# Side-chain swaps in a minibinder against methylated-DNA--protein-cysteine methyltransferase

Target, methylated-DNA--protein-cysteine methyltransferase from Hyphomicrobiales: MNGHHIFETEFGFCGAGWSDAGLTHFVLPMPHPGGATERLAKHMPASAARMPTGAINDLIAAATRYFAGNREDFSHYPVDLSGQSPFHTSLYLTMRELAYGETTTYGMLCAKVGHPTATRETGVAMGRNPMPLIIPCHRVLAAGGRIGGFSAHGGLDTKRRMLALENARSPNPISDQASFSF

Starting binder: SEEAKELIQDIIAEMAMYREQYKDEHGEPLELDLEEFKEAAREAGYDISGLTDEEIEQIWKIVMNN

Predicted starting complex, target first:
């Protein structure tokens, strides 16, 4: 049975959606709970509002602490990627290896998944990311540690705020000089 | 060059990502002609002045899946 839950954080109202196999959707903070509800309803029309239990409840508590400024690790919570292609699954699992405060580039990510020329499909997968934060697309930057110029999920401002929250380090190729990523 | 390769990779990935996010938000894919694509890349902070017209057109075709 698919469930969803809206919860408040210091950054605003988030949403979590899950199946019996694990988390399927996450909504980054919205100004109002209705916005998070609408976003989950769009992607999970058959889900019901339910009180989270077990690992999903633990994940929601961890997300609440994360947006309050605490270091949290989301790599171990169960996710349900059964609706994803083999390439998107591989990419999302690789992205989950990025730790708190760690970043990579689009090019490095493509190479790491074994498909160094698959940059278009990498972009497609990132644009379809159903669980931002848990699949940490905010930790993938343009070359030279630039945040990049586009984001529709929570906007560019949200990506900057999350990176600042993590005190994230640039994957800067000029290691003997000061890093200027934020 | 290596810098040009990284720039091309960044543009392709980010524009493809944005096109998917736009489709999710608006119900229709973002359609840009070549001049609109060039302007969008510049507005995103990419310096495309070092790319040839042919390179830019190839990037555009890749992103738009033409």

All structures and outcomes here are computed predictions, untested by experiment.

## Variant 1: p.Ala16Asn + p.Arg19Lys + p.Gln21Pro

In the binder's first helix, Ala16 rests on target Arg120 and Gly123, Arg19 lies near target Arg120, and Gln21 hydrogen-bonds to the backbone of target Ala152. Computed binding drops sharply, and no reliable complex emerges. Proline probably disrupts the helix, though the other swaps may contribute. The starting binder remains the parent sequence.

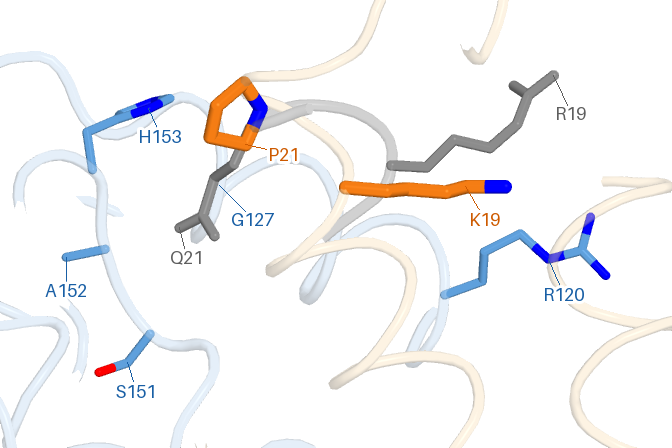
Swaps p.Gln21Pro and p.Arg19Lys near target Arg120 and Ala152, with old side chains gray, new ones orange and target residues blue. These views use one predicted model apiece and draw its polar contacts as dashes; a bond that most other predictions lack is treated as absent in the text.

## Variant 2: p.Ala13Phe + p.Met17Trp + p.Glu25Asp

Along the same helix, Ala13 touches only target Tyr106, Met17 meets target Gly123, Met126 and Gly127, and Glu25 touches target Ala152. Computed binding goes up, and this becomes the parent sequence.

Phe13 now also reaches target Cys110, Thr119, Thr122, Gly123, Met126 and Val140. Trp17 adds target Tyr106 and Cys137, while Asp25 forms a salt bridge with target Arg39. The rings plausibly fill space left open beside the target's glycine-bearing helix, but no swap can be credited alone.

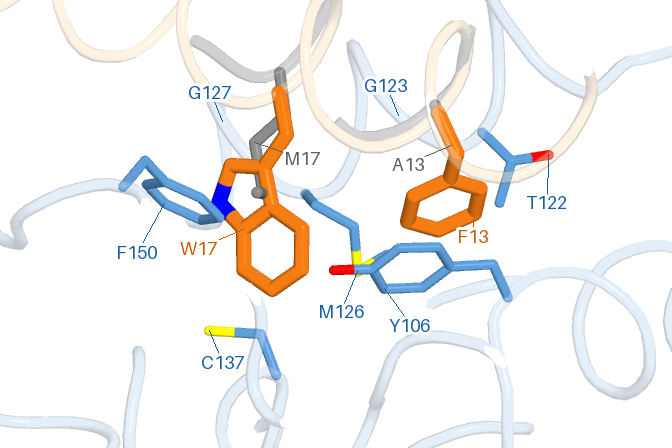
Swaps p.Met17Trp and p.Ala13Phe beside target Tyr106, Gly123 and Met126.

## Variant 3: p.Glu6Leu + p.Phe13Gln + p.Glu20Arg + p.Ile62Leu

Binder Glu6 touches target Ala143, Phe13 fills the pocket by target Tyr106, and Glu20 pairs with target Arg128. Ile62, in the third helix, contacts target Arg120. By the model, this variant is far less likely to bind, and its placement is uncertain. Lost aromatic packing and repulsion from target Arg128 are both plausible causes.

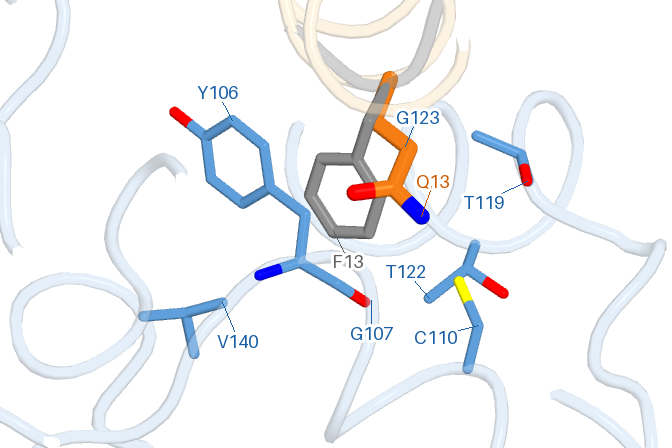
Swap p.Phe13Gln, overlaid on the parent pose, near target Tyr106, Thr122 and Val140.

## Variant 4: p.Phe13Trp + p.Glu20Tyr + p.Asp25Asn + p.Ala44Leu

Binder Phe13 occupies its pocket, Glu20 and Asp25 pair with target Arg128 and Arg39, and second-helix Ala44 touches target Gly149. Computed binding goes down.

Trp13 reaches target Leu141 and Ala142, and Leu44 adds target Phe150. Both salt bridges vanish, however, and binder Glu14 and Trp17 lose target Tyr106. The added bulk apparently cannot offset these losses.

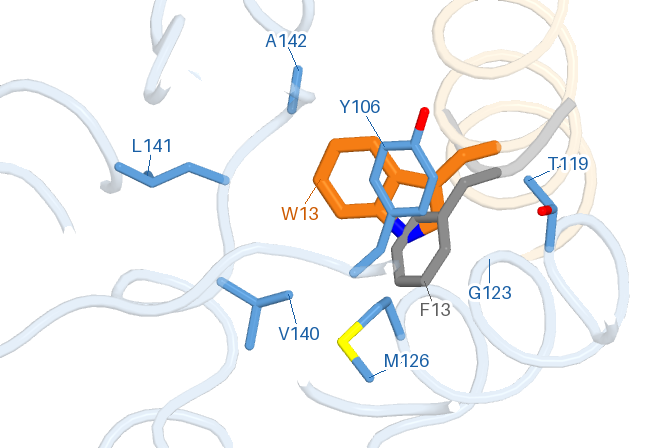
Swap p.Phe13Trp among target Tyr106, Met126, Leu141 and Ala142.

## Variant 5: p.Glu20Asn + p.Asp25Glu + p.Ala44Leu + p.Asn66Tyr

Binder Glu20 and Asp25 again start in salt bridges, Ala44 lies on target Gly149, and terminal Asn66 has no lasting contact. The model rates the variant less likely to bind.

Asn20 hydrogen-bonds to target Arg128, but Glu25 loses target Arg39, and binder Asp24 loses its salt bridge to target Lys42. Neither Leu44 nor Tyr66 engages steadily. Weaker charge pairing is a likely cause, and at binder position 25, length may matter alongside charge.

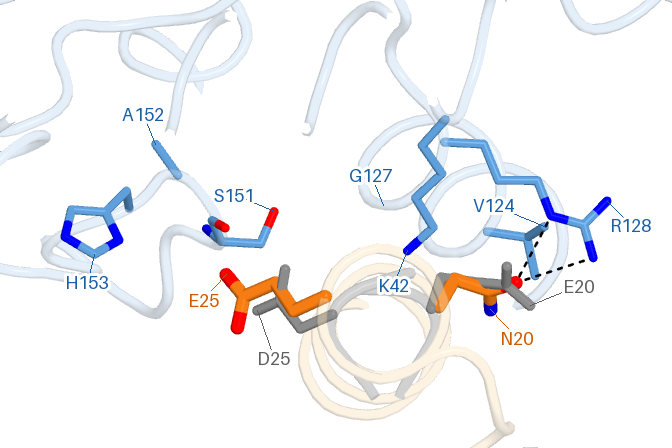
Swaps p.Glu20Asn and p.Asp25Glu near target Lys42, Arg128 and Ala152.

## Variant 6: p.Ala16Ser + p.Gln21Trp + p.Asp25Gln + p.Ala44Ser

Binder Ala16 sits against target Arg120 and Gly123, Gln21 grazes target Ser151, Asp25 pairs with target Arg39, and Ala44 meets target Gly149. Here computed binding falls.

Both serines keep the alanines' contacts, and Trp21 finds target Phe150 and Gly154. Salt bridges to target Arg39 and Lys42 disappear, which may outweigh the new packing.

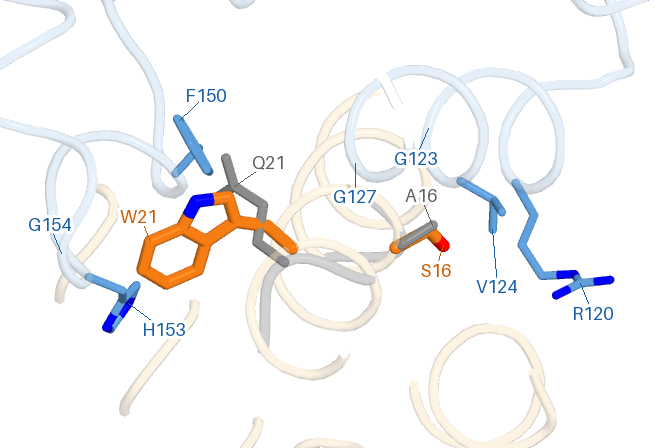
Swaps p.Gln21Trp and p.Ala16Ser near target Arg120, Gly123, Phe150 and Gly154.

## Variant 7: p.Phe13Tyr + p.Tyr46Pro + p.Asn66Gln

Binder Phe13 reaches target Val140, loop residue Tyr46 brushes target Tyr106 and Ala142, and Asn66 is free. Computed binding goes down steeply.

Tyr13 loses target Cys110, Thr119 and Val140, and binder Glu14 loses its hydrogen bonds to target Tyr106, Gly149 and Phe150. Pro46 touches target Arg146, while Gln66 stays unengaged. The pocket may tolerate a hydroxyl poorly, or proline may reshape the binder's loop.

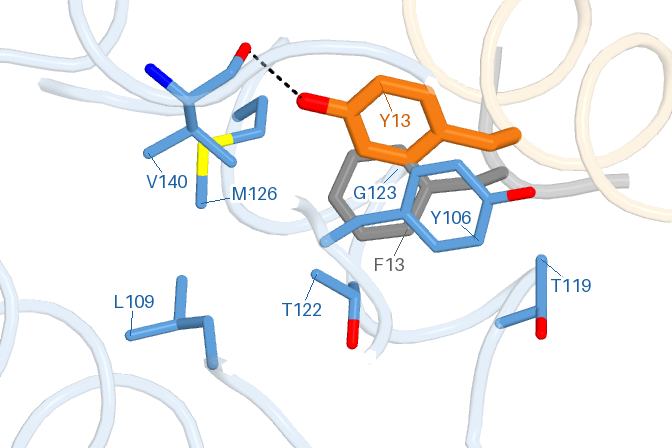
Swap p.Phe13Tyr beside target Tyr106, Thr122 and Val140.

## Variant 8: p.Gln9Glu + p.Glu14Ile + p.Asp24Gln + p.Tyr46Phe

Binder Gln9 hydrogen-bonds to target Thr119, and Glu14 to target Tyr106 and the backbone of Gly149 and Phe150. Asp24 pairs with target Arg39 and Lys42, while Tyr46 makes only glancing contact. This variant is more likely to bind, by the model, and becomes the parent sequence.

Glu9 keeps the bond to target Thr119, and the backbones of binder Glu9 and Asp10 now bond to target Tyr106. Ile14 lies against target Ala142 and Arg146, the latter shared with Phe46. Gln24 gives up the salt bridges but touches target Arg128. Replacing a partly buried charge with a nonpolar side chain may help, since burial strips a carboxylate of water, though the four effects cannot be separated.

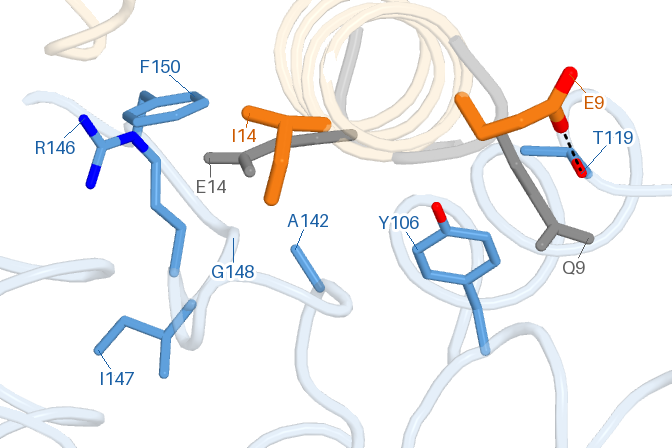
Swaps p.Glu14Ile and p.Gln9Glu near target Tyr106, Thr119, Ala142 and Arg146.

## Variant 9: p.Glu6Tyr + p.Ile12Arg + p.Glu20Ile + p.Asp25Gln

Binder Glu6 touches target Ala143, and Ile12 target Thr119 and Arg120. Glu20 now lies against target Arg128 without a salt bridge, while Asp25 still pairs with target Arg39. Computed binding plunges, leaving no dependable pose. Removing three acids and placing arginine beside target Arg120 probably suits this basic surface poorly.

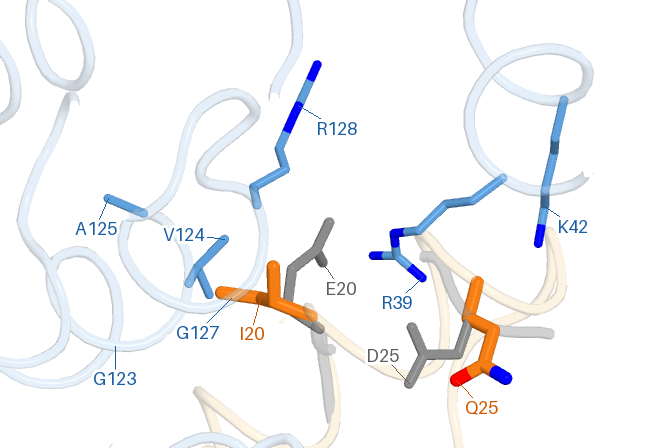
Swaps p.Asp25Gln and p.Glu20Ile, overlaid on the parent pose, near target Arg39, Lys42 and Arg128.

## Variant 10: p.Ile12Phe + p.Trp17Phe + p.Glu20Asp + p.His26Tyr

Binder Ile12 rests on target Thr119, and Trp17 now spans from target Met126 to Cys137, Gly148 and Lys159. Glu20 touches target Val124 and Arg128, and His26 skims target Lys42. Binding becomes much less likely by the model, which cannot place the binder confidently. Charge is conserved, so shape is the likelier problem, perhaps an underfilled tryptophan site.

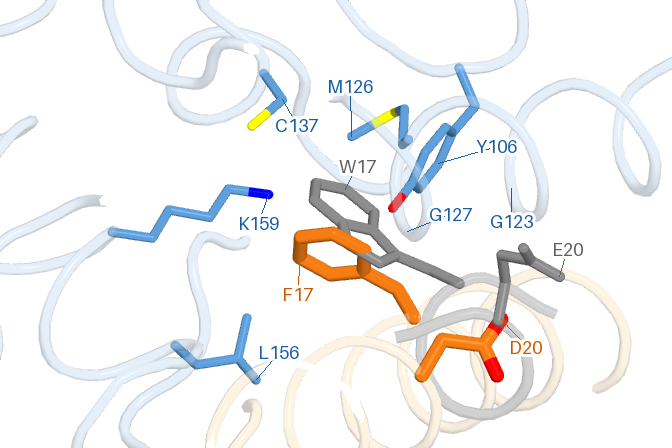
Swaps p.Trp17Phe and p.Glu20Asp with target Met126, Gly127, Cys137 and Lys159.

## Variant 11: p.Asp10Met + p.Tyr18Gly + p.Glu20Arg + p.Val63Met

Binder Asp10 hydrogen-bonds to target Tyr106 and the backbone of Ala143 and Gly144. Tyr18 covers target Phe150, Glu20 adjoins target Arg128, and Val63's backbone bonds to target Arg120. A large fall in computed binding follows, with no trustworthy complex. Methionine cannot replace the carboxylate's hydrogen bonds and glycine tends to loosen helices, so several causes are possible.

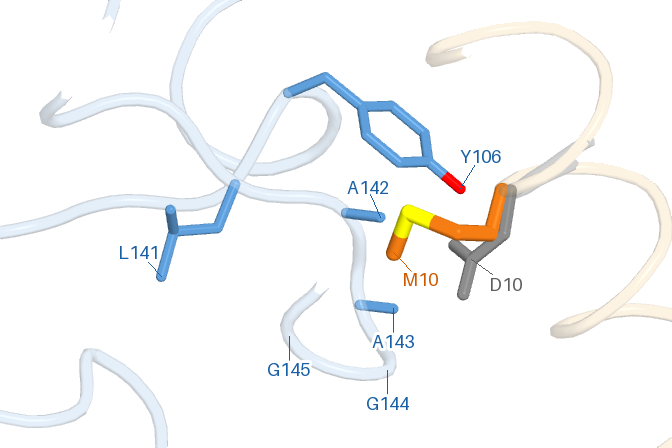
Swap p.Asp10Met, overlaid on the parent pose, near target Tyr106, Ala143 and Gly144.

## Variant 12: p.Tyr18Phe + p.Glu20Arg + p.Asp25Asn

Binder Tyr18 contacts target Phe150, while Glu20 and Asp25 face target Arg128 and Arg39. Computed binding drops heavily, and the pose is unresolved. Because phenylalanine keeps the ring, the two charge changes are the stronger suspects.

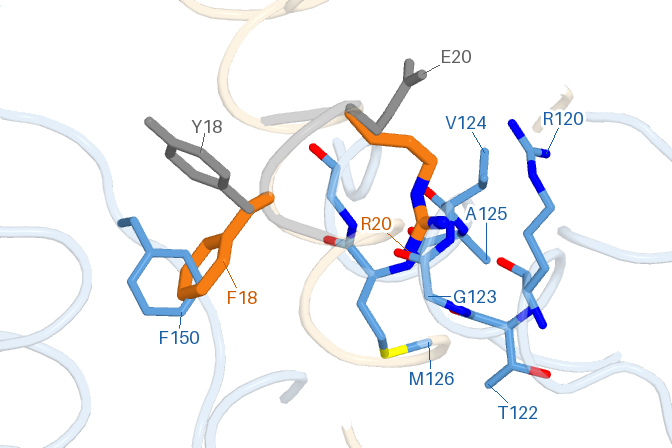
Swaps p.Tyr18Phe and p.Glu20Arg, overlaid on the parent pose, near target Val124, Gly127 and Phe150.

## Variant 13: p.Glu9Arg + p.Asp10Arg + p.Gln24Arg

Binder Glu9 and Asp10 hydrogen-bond to target Thr119, Tyr106 and the Ala143 loop, and Gln24 lies between target Lys42 and Arg128. The model finds this variant far less likely to bind and gives no firm placement. The arginines probably disrupt those bonds and repel nearby basic target residues.

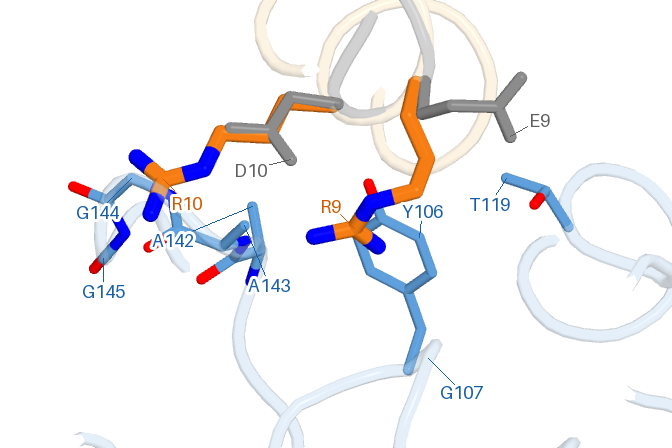
Swaps p.Asp10Arg and p.Glu9Arg, overlaid on the parent pose, near target Tyr106, Thr119 and Ala143.

## Variant 14: p.Asp10Tyr + p.Trp17Leu + p.Asp25Gly

Binder Asp10 holds the target's Ala143 loop, Trp17 sits against target Met126 and Cys137, and Asp25 pairs with target Arg39. Computed binding goes far down, without a credible pose. Hydrogen bonds, aromatic bulk and a salt bridge are all at stake, and any could be responsible.

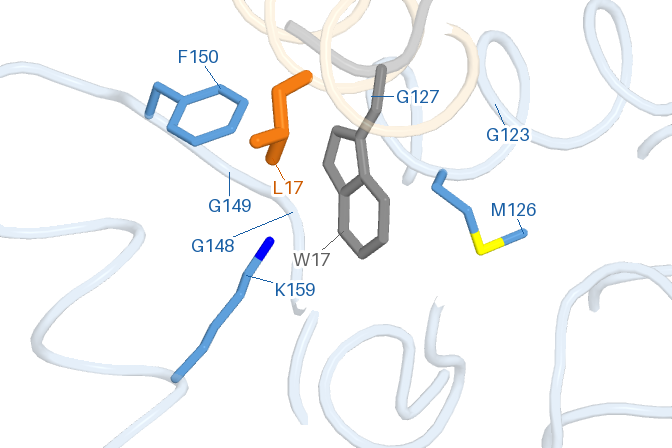
Swap p.Trp17Leu, overlaid on the parent pose, among target Met126, Gly148 and Lys159.

## Variant 15: p.Glu6Lys + p.Glu20Lys + p.Asp25Arg

Binder Glu6, Glu20 and Asp25 contact target Ala143, Arg128 and Arg39, respectively. With all three charges reversed, the binder is much less likely to bind by the model, and no pose is well supported. Repulsion from the target's arginines is the simplest inference.

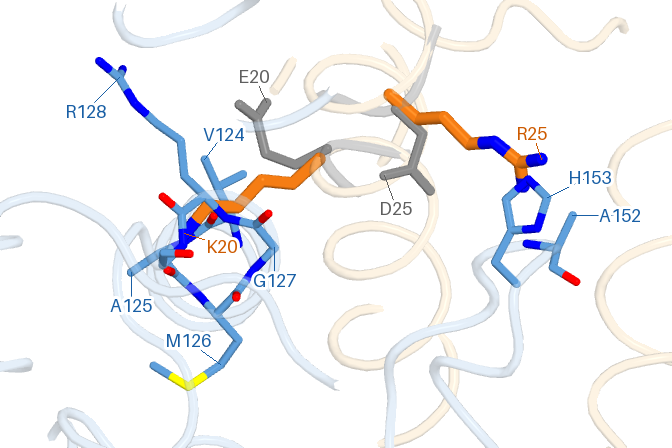
Swaps p.Glu20Lys and p.Asp25Arg, overlaid on the parent pose, near target Arg128, Ala152 and His153.

## Variant 16: p.Glu9Arg + p.Ile14Thr + p.Ala44Leu + p.Phe46Arg

Binder Glu9 bonds to target Thr119, Ile14 and Phe46 share target Arg146, and Ala44 touches target Phe150. Computed binding goes down.

Arg9 keeps only its packing against target Tyr106, Thr14 and Leu44 make faint contact, and Arg46 sits beside the like charge of target Arg146. Binder Asp10 also loses its bond to target Gly144. Looser packing and repulsion probably combine.

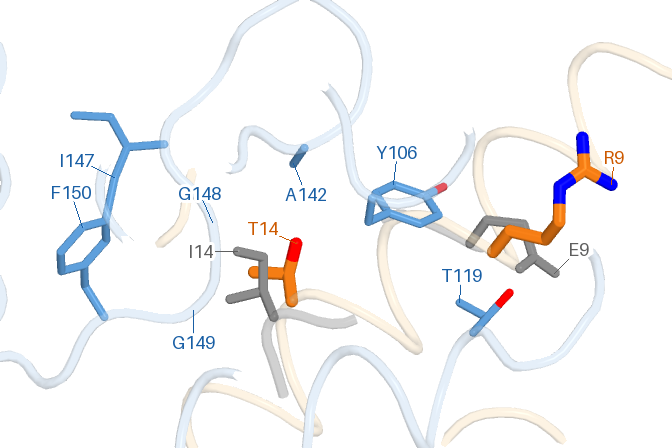
Swaps p.Ile14Thr and p.Glu9Arg near target Tyr106, Thr119 and Ala142.

## What the predictions favor

Variant 8 is the best design by computed binding, carrying its own swaps and those of variant 2.

Final binder: SEEAKELIEDIIFIMAWYREQYKQDHGEPLELDLEEFKEAAREAGFDISGLTDEEIEQIWKIVMNN

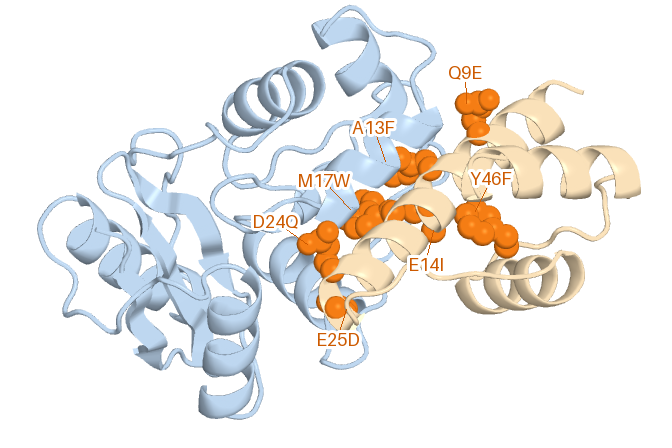
The final complex, with the target pale blue, the binder pale orange and side chains that differ from the start as orange spheres.

Because swaps always come in groups, preferences at single positions are inferences. The binder's first helix carries most of the interface. At its center, the predictions favor Phe13 and Trp17 against target Gly123 and Met126, with a small Ala16 alongside. Nonpolar Ile14 and Phe46 cover target Arg146, Ile12 meets target Thr119 and Arg120, and Tyr18 meets target Phe150.

Acids flank this core. Binder Glu9 and Asp10 hydrogen-bond to target Thr119, Tyr106 and the Ala143 loop, Glu20 lies beside target Arg128, and Asp25 pairs with target Arg39. Not every acid is needed, as the best design has none at binder positions 14 or 24.

Every variant that replaces binder Phe13, Trp17, Asp10, Glu20 or Asp25 is predicted to bind less well than its parent. The predictions also favor avoiding new positive charges near the target's arginines, and proline or glycine within the binder's first helix.